User: I have a nanobody against a Lactobacillales protein containing a ribosomal protein eL8/eL30/eS12/Gadd45 domain.

The target is: MEQSKKQLNLLGIATRARKLISGEELTIKAIQRHEAKLVIVATDCSDNTKEKLLNKCTYYKVPFDSSFTSDEISIAIGKSRSICAFTEKGFADSYLKLKGTNNMR

The starting design is: EVQLVESGGGLVQPGRSLTLSCAASGSSISNDLMGWYRQAPGKQRELVAAILGVGTFYADSVKGRFTISRDNAKNSIYLQMNSLRPEDTALYYCARARPDSPGFDYWGQGTQVTVSS

Predicted complex (target, then binder):
Amino acid sequence: MEQSKKQLNLLGIATRARKLISGEELTIKAIQRHEAKLVIVATDCSDNTKEKLLNKCTYYKVPFDSSFTSDEISIAIGKSRSICAFTEKGFADSYLKLKGTNNMR
Amino acid sequence: EVQLVESGGGLVQPGRSLTLSCAASGSSISNDLMGWYRQAPGKQRELVAAILGVGTFYADSVKGRFTISRDNAKNSIYLQMNSLRPEDTALYYCARARPDSPGFDYWGQGTQVTVSS
Repeated sequence: MEQSKKQLNLLGIATRARKLISGEELTIKAIQRHEAKLVIVATDCSDNTKEKLLNKCTYYKVPFDSSFTSDEISIAIGKSRSICAFTEKGFADSYLKLKGTNNMR
Repeated sequence: EVQLVESGGGLVQPGRSLTLSCAASGSSISNDLMGWYRQAPGKQRELVAAILGVGTFYADSVKGRFTISRDNAKNSIYLQMNSLRPEDTALYYCARARPDSPGFDYWGQGTQVTVSS
């Protein structure tokens, strides 16, 4: 639980450091331009939306995560969004390290 | 008026440690995003470390060596810099973003850190 809060706060840091983009269209463009370093899709997105983003991420070899609801993501970044992406490797790596820690058993 | 005042910079030998301080005047920083940026001559300003609530971020180049912390009672943040390298030489800036701000909107004037033999 604390590691999840750290991940959400990391979204807030990246947003204000201008190292996060948000929204489906901008995220897909960032994937295609090789600018997205980790894509995050809300758990409560439709299956079609999740599949579309996962397929783009798979094709362009971009890591994909679906761990938080739209409300959690929106509160963390300060605007209503269900899809976002880190655009800097350092942020993406920090986020994934926290996710791995949450999964360690 | 909101001001950020850095201190603690100086000339140190490689491998040594230094602690930077940033005191904020005016409103409490407890709910704010606080960060340390640095700028070496001829380079772009880069985010070194940031703290928001329980969340922290560190640039890859400083992970394991630098630690950001916040003291709400003193309305201050700190950067503990261990195992300093010549590449850490830069002007270090404290930065602040209020909860409703889209980015860092308050900046200090900077404190110089020089790591040299």

How does it sit on the target?

Reply: Every structure and outcome here is a computational prediction, not an assay result. Numbering is sequential along each chain, with no antibody scheme.

The nanobody covers a mostly helical surface. In CDR2, Ala50 rests on target Ile13, Leu52 on Gly12 and Ile13, Val54 on Lys5, and Phe57 on Leu10, Ile13, Gly90 and Phe91. Leu33 of CDR1 meets target Ile13 and Arg16. In CDR3, Pro99 and Ser101 make backbone hydrogen bonds to target Arg16, and Phe104 lies against Arg16 and Ala17. From the framework, Leu47 touches target Phe91, Lys63 hydrogen-bonds to Ser94, and Asp60 sits near the like-charged Asp93.

User: What's the binding outcome of V54Y in the first round?

Reply: A predicted reduction, so the starting design remains the incumbent, the best so far. Val54 leans on target Lys5, and the tyrosine variant has no reliable pose. The ring may be too large there.

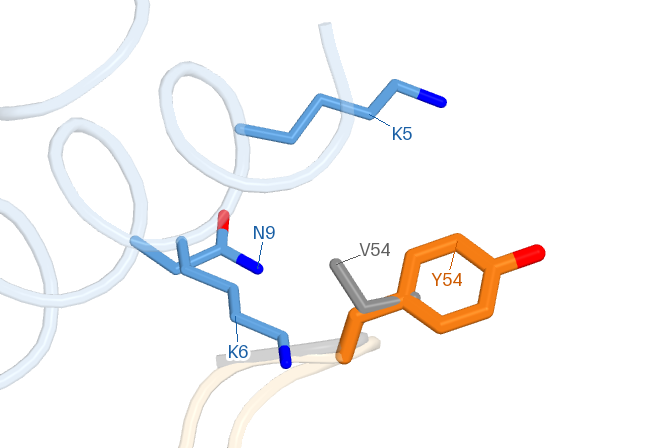
V54Y is shown with the old side chain gray, the new one orange, and target Lys5, Lys6 and Asn9 blue. Only one of the repeated predictions is pictured each time, with dashes for its possible hydrogen bonds; only those that persist from model to model count as bonds in the text.

User: Is G103F worth synthesizing if my goal is tighter binding?

Reply: No, it is predicted to bind far worse. Gly103 in CDR3 only grazes target Arg16, and the variant cannot be placed confidently. The loop may need glycine's small size or flexibility.

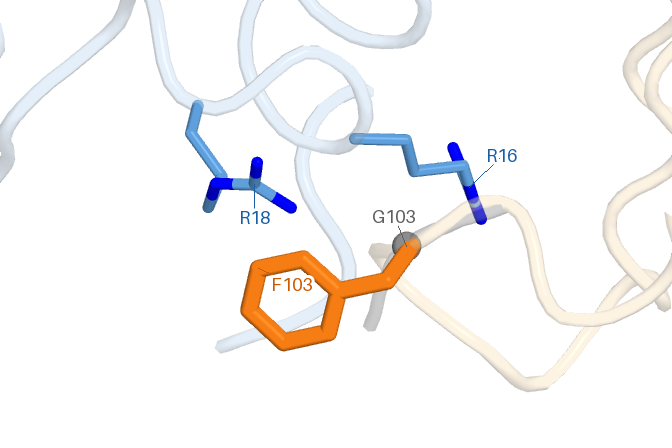
G103F is overlaid on the earlier pose, beside target Arg16 and Arg18.

User: Does G103W compromise recognition of the target?

Reply: Yes, severely, in the prediction. Glycine's light touch on target Arg16 gives way to an uncertain pose, again suggesting little room for a ring.

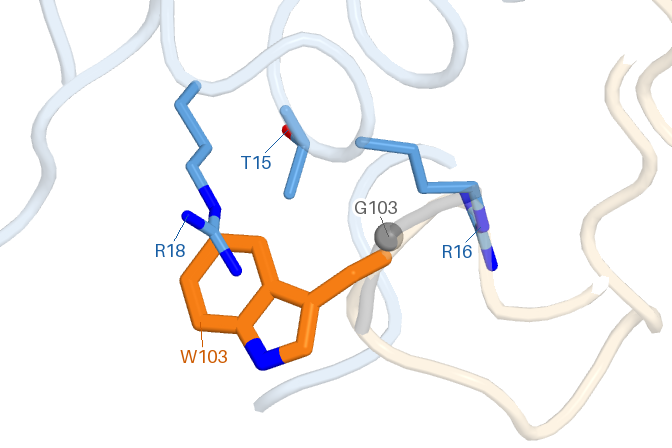
G103W appears with target Thr15, Arg16 and Arg18.

User: What does L52Y do to binding?

Reply: A large reduction is predicted. Leu52 covers target Gly12 and Ile13 and makes a backbone hydrogen bond to Asn9. Tyrosine yields no dependable pose, perhaps because its ring fits poorly so close to the helix.

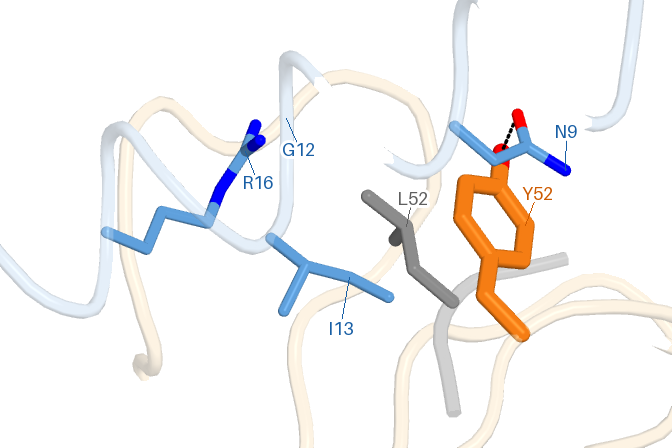
L52Y appears with target Asn9, Gly12, Ile13 and Arg16.

User: Is G103I worth making?

Reply: No, expected binding is far worse. Where glycine skims target Arg16, isoleucine leaves the pose unresolved, so the difficulty seems to extend beyond aromatic side chains.

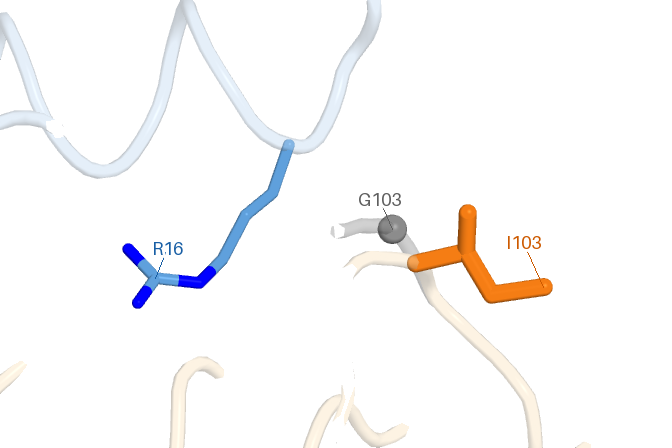
G103I is laid onto the earlier pose, near target Arg16.

User: Does L52T compromise recognition?

Reply: Yes, modelled recognition falls sharply, with no trustworthy pose. Threonine is shorter and branches next to the backbone, so it may not reproduce leucine's fit over target Gly12 and Ile13.

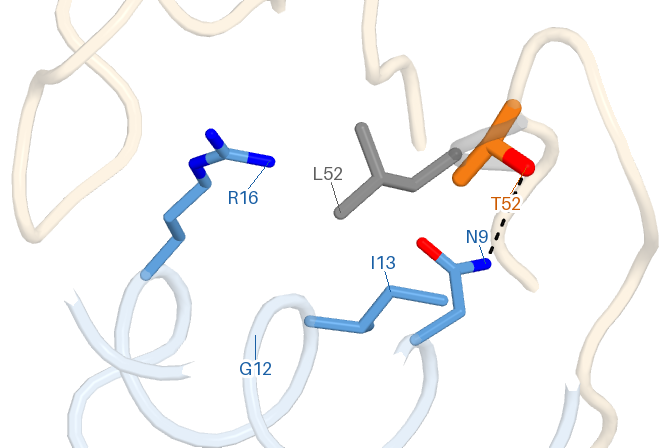
L52T is shown with target Asn9, Gly12, Ile13 and Arg16.

User: What's the outcome of F57L?

Reply: A reduction in predicted binding. Phe57 spans target Leu10, Ile13, Gly90 and Phe91, while the variant's placement is uncertain. Leucine probably covers less of this hydrophobic patch.

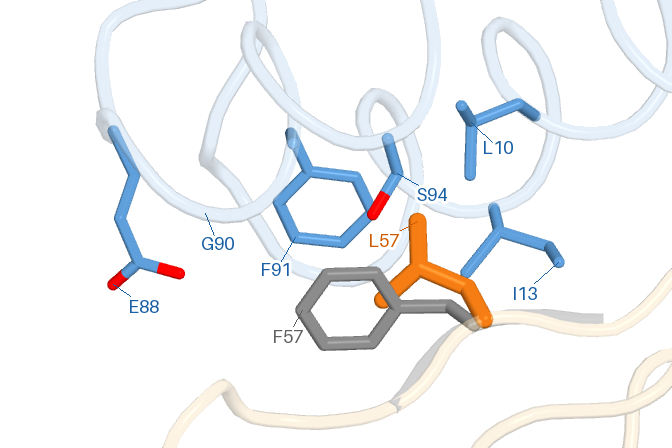
F57L is overlaid on the earlier pose, near target Leu10, Ile13, Gly90 and Phe91.

User: Would D100N be worth synthesizing?

Reply: Yes, likely: predicted binding improves, and this becomes the incumbent. Asp100 in CDR3 has no stable target contact, and Asn100 only brushes target Arg16. The mutation removes a negative charge, but the contacts don't explain the gain.

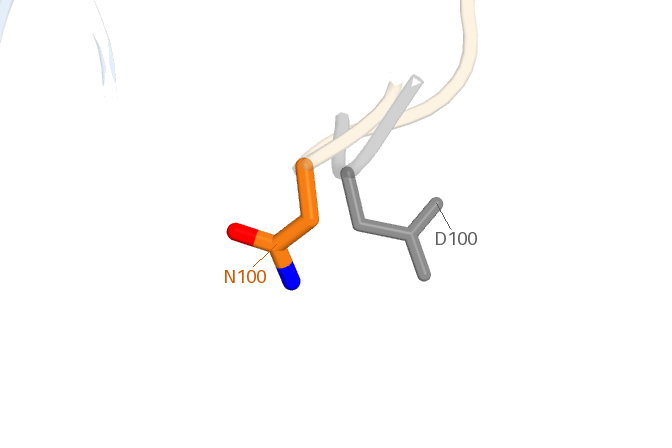
D100N is shown with no target residue close enough to draw.

User: With D100N carried forward, does L52F compromise recognition?

Reply: Yes, computed binding is far worse. Leucine nestles against target Asn9, Gly12 and Ile13, whereas phenylalanine gives no convincing pose. As with tyrosine, a rigid ring seems to be a poor shape here.

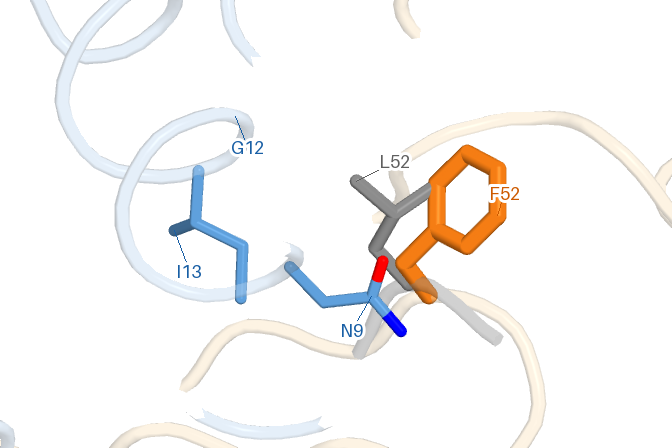
L52F is laid onto the earlier pose, beside target Asn9, Gly12 and Ile13.

User: How does G55L affect binding?

Reply: It brings a large predicted reduction. Gly55 in CDR2 lightly touches target Lys6, Asn9 and Ile13, and the variant has no settled placement. Leucine may crowd the helix or strain the loop.

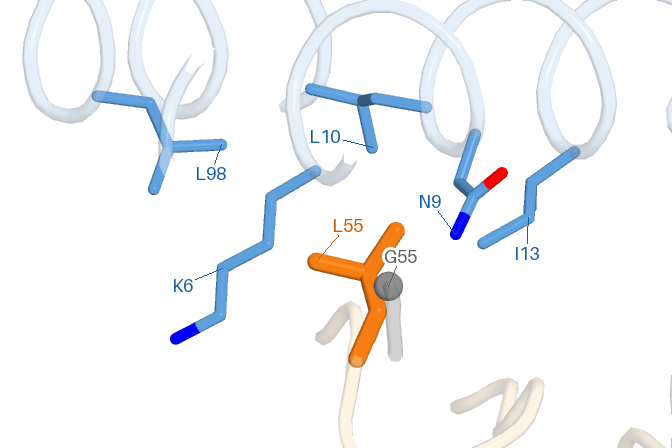
G55L appears with target Lys6, Asn9, Leu10, Ile13 and Leu98.

User: Is F57L worth making now that the binder has Asn100?

Reply: No, it is predicted to bind far worse than this incumbent. The pose is again unreliable without the ring that bridges target Leu10, Ile13, Gly90 and Phe91, suggesting that hydrophobicity alone is insufficient.

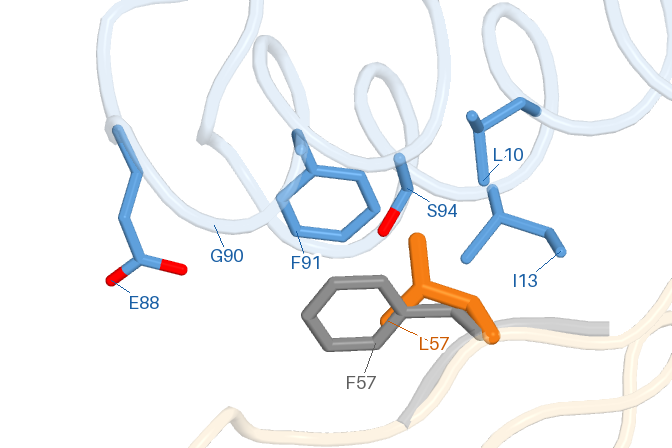
F57L is superimposed on the earlier pose, with target Leu10, Ile13, Gly90 and Phe91.

User: Does G53D compromise recognition?

Reply: No, predicted recognition improves greatly, and G53D joins D100N in the incumbent. Gly53 in CDR2 hardly meets target Asn9, whereas Asp53 forms a salt bridge with target Lys5, a likely source of the gain. The backbone hydrogen bonding also shifts: target Asn9 loses binder Leu52 as a partner and gains Gly55.

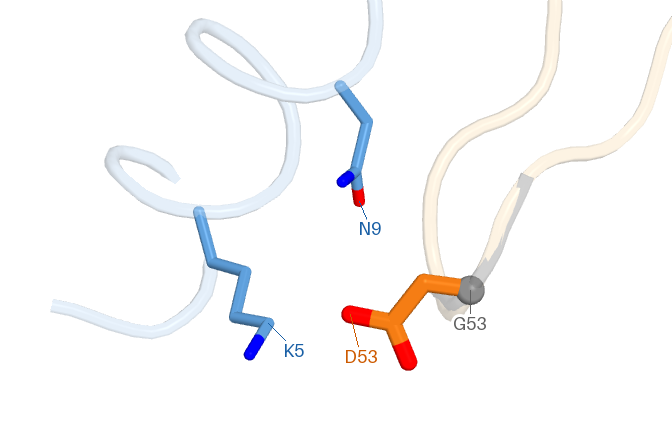
G53D is shown with target Lys5 and Asn9.

User: What's the binding outcome of D53W?

Reply: A large computed reduction, with no credible pose. Tryptophan cannot form aspartate's salt bridge with target Lys5, and its bulk may add to the cost.

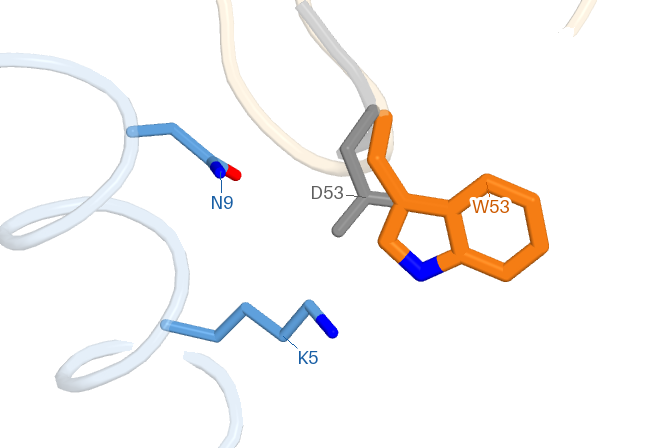
D53W is overlaid on the earlier pose, near target Lys5 and Asn9.

User: Is A50Y worth synthesizing for tighter binding?

Reply: No, it is expected to bind far worse. Ala50 sits on target Ile13, while Tyr50 meets target Leu10, Phe91 and Ser94 in a different pose, hydrogen-bonding to the serine. The ring probably cannot fit the original arrangement, and new contacts need not make up for losing it.

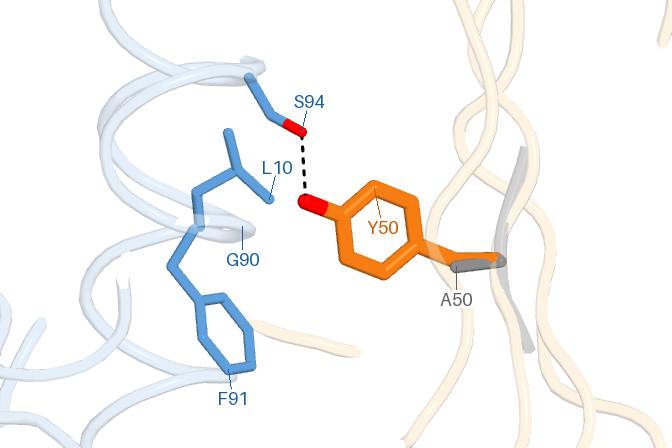
A50Y is shown with the old binder laid onto the new pose, beside target Leu10, Gly90, Phe91 and Ser94.

User: Does L33V compromise recognition?

Reply: No, modelled recognition improves, and the incumbent takes on L33V. Both leucine and valine lie against target Ile13 and Arg16. The shorter side chain may fit more comfortably, though the unchanged partners leave the reason open.

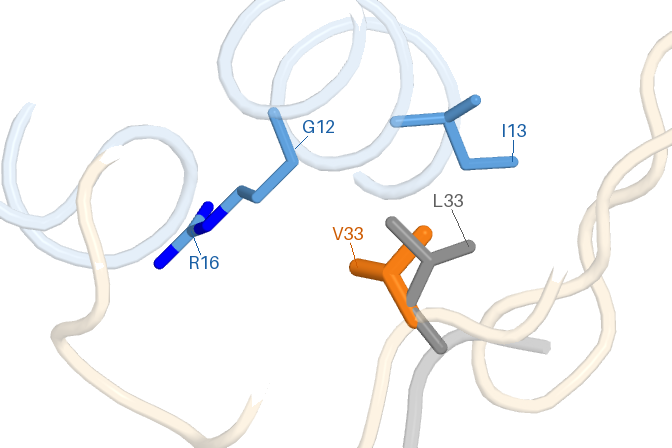
L33V appears with target Gly12, Ile13 and Arg16.

User: What happens to binding with F57P?

Reply: A large drop is predicted. The incumbent's Phe57 covers target Leu10, Gly90 and Phe91, and the variant cannot be positioned reliably. Proline removes the aromatic surface and may distort the backbone.

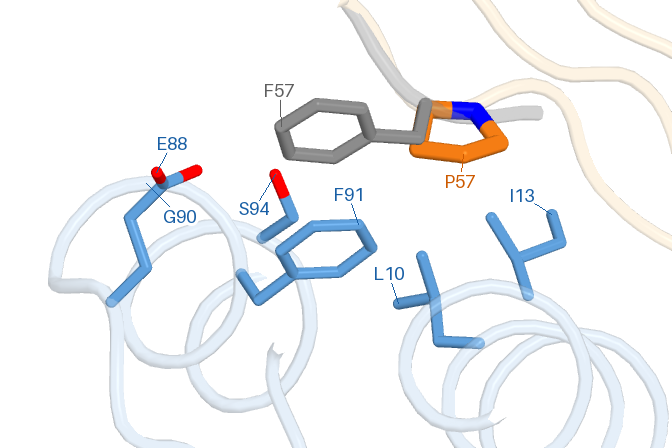
F57P is laid onto the earlier pose, near target Leu10, Ile13, Gly90 and Phe91.

User: Is L52E worth making in this round?

Reply: Probably not; predicted binding is about the same, so the incumbent stays. Of leucine's contacts with target Asn9, Gly12 and Ile13, glutamate keeps only Ile13. Like leucine, it has neither a ring nor a branch next to the backbone, so shape may matter more than hydrophobicity, although the other mutations here involve earlier incumbents.

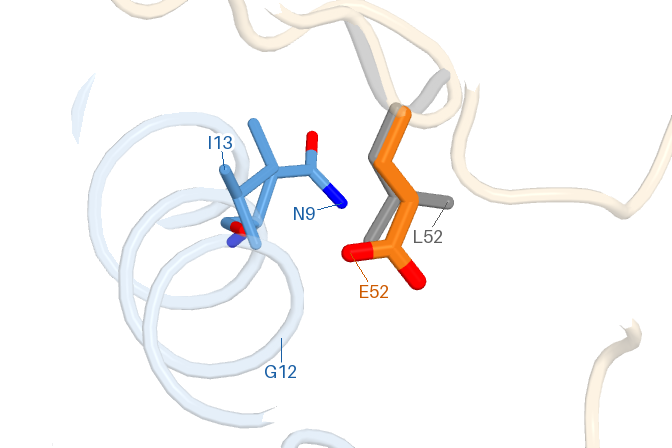
L52E is shown with target Asn9, Gly12 and Ile13.

User: Which design is best overall?

Reply: The one carrying L33V, G53D and D100N. It is predicted to bind far better than the start, with a confidently modelled interface.

Its sequence is: EVQLVESGGGLVQPGRSLTLSCAASGSSISNDVMGWYRQAPGKQRELVAAILDVGTFYADSVKGRFTISRDNAKNSIYLQMNSLRPEDTALYYCARARPNSPGFDYWGQGTQVTVSS

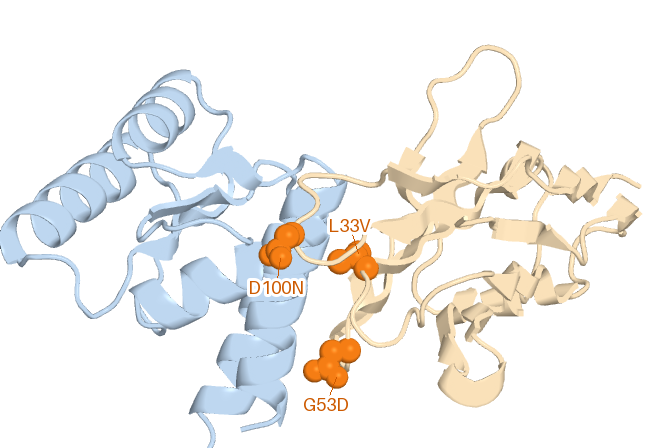
The final complex shows the target in pale blue and the binder in pale orange, with the side chains changed by L33V, G53D and D100N as orange spheres.

User: What does this target want from a binder?

Reply: The predictions favor a close fit around target Ile13, supplied by valine at binder position 33, a small alanine at 50 and leucine at 52, where glutamate is also tolerated. They favor an aromatic Phe57 over target Leu10, Gly90 and Phe91, with binder Leu47 alongside.

Polar contacts flank that core. Binder Asp53 offers a negative charge to target Lys5, while Val54 and Gly55 make backbone hydrogen bonds to target Asn9. Target Arg16 is held by packing from binder Val33, Ala97 and Phe104, and by backbone hydrogen bonds with Ser101 and Phe104. At binder position 100, neutral asparagine is preferred to aspartate.

In the binder, the predictions argue against bulky replacements for Gly55 or Gly103, large rings at 50, 52, 53 or 54, threonine at 52, and giving up the ring at 57.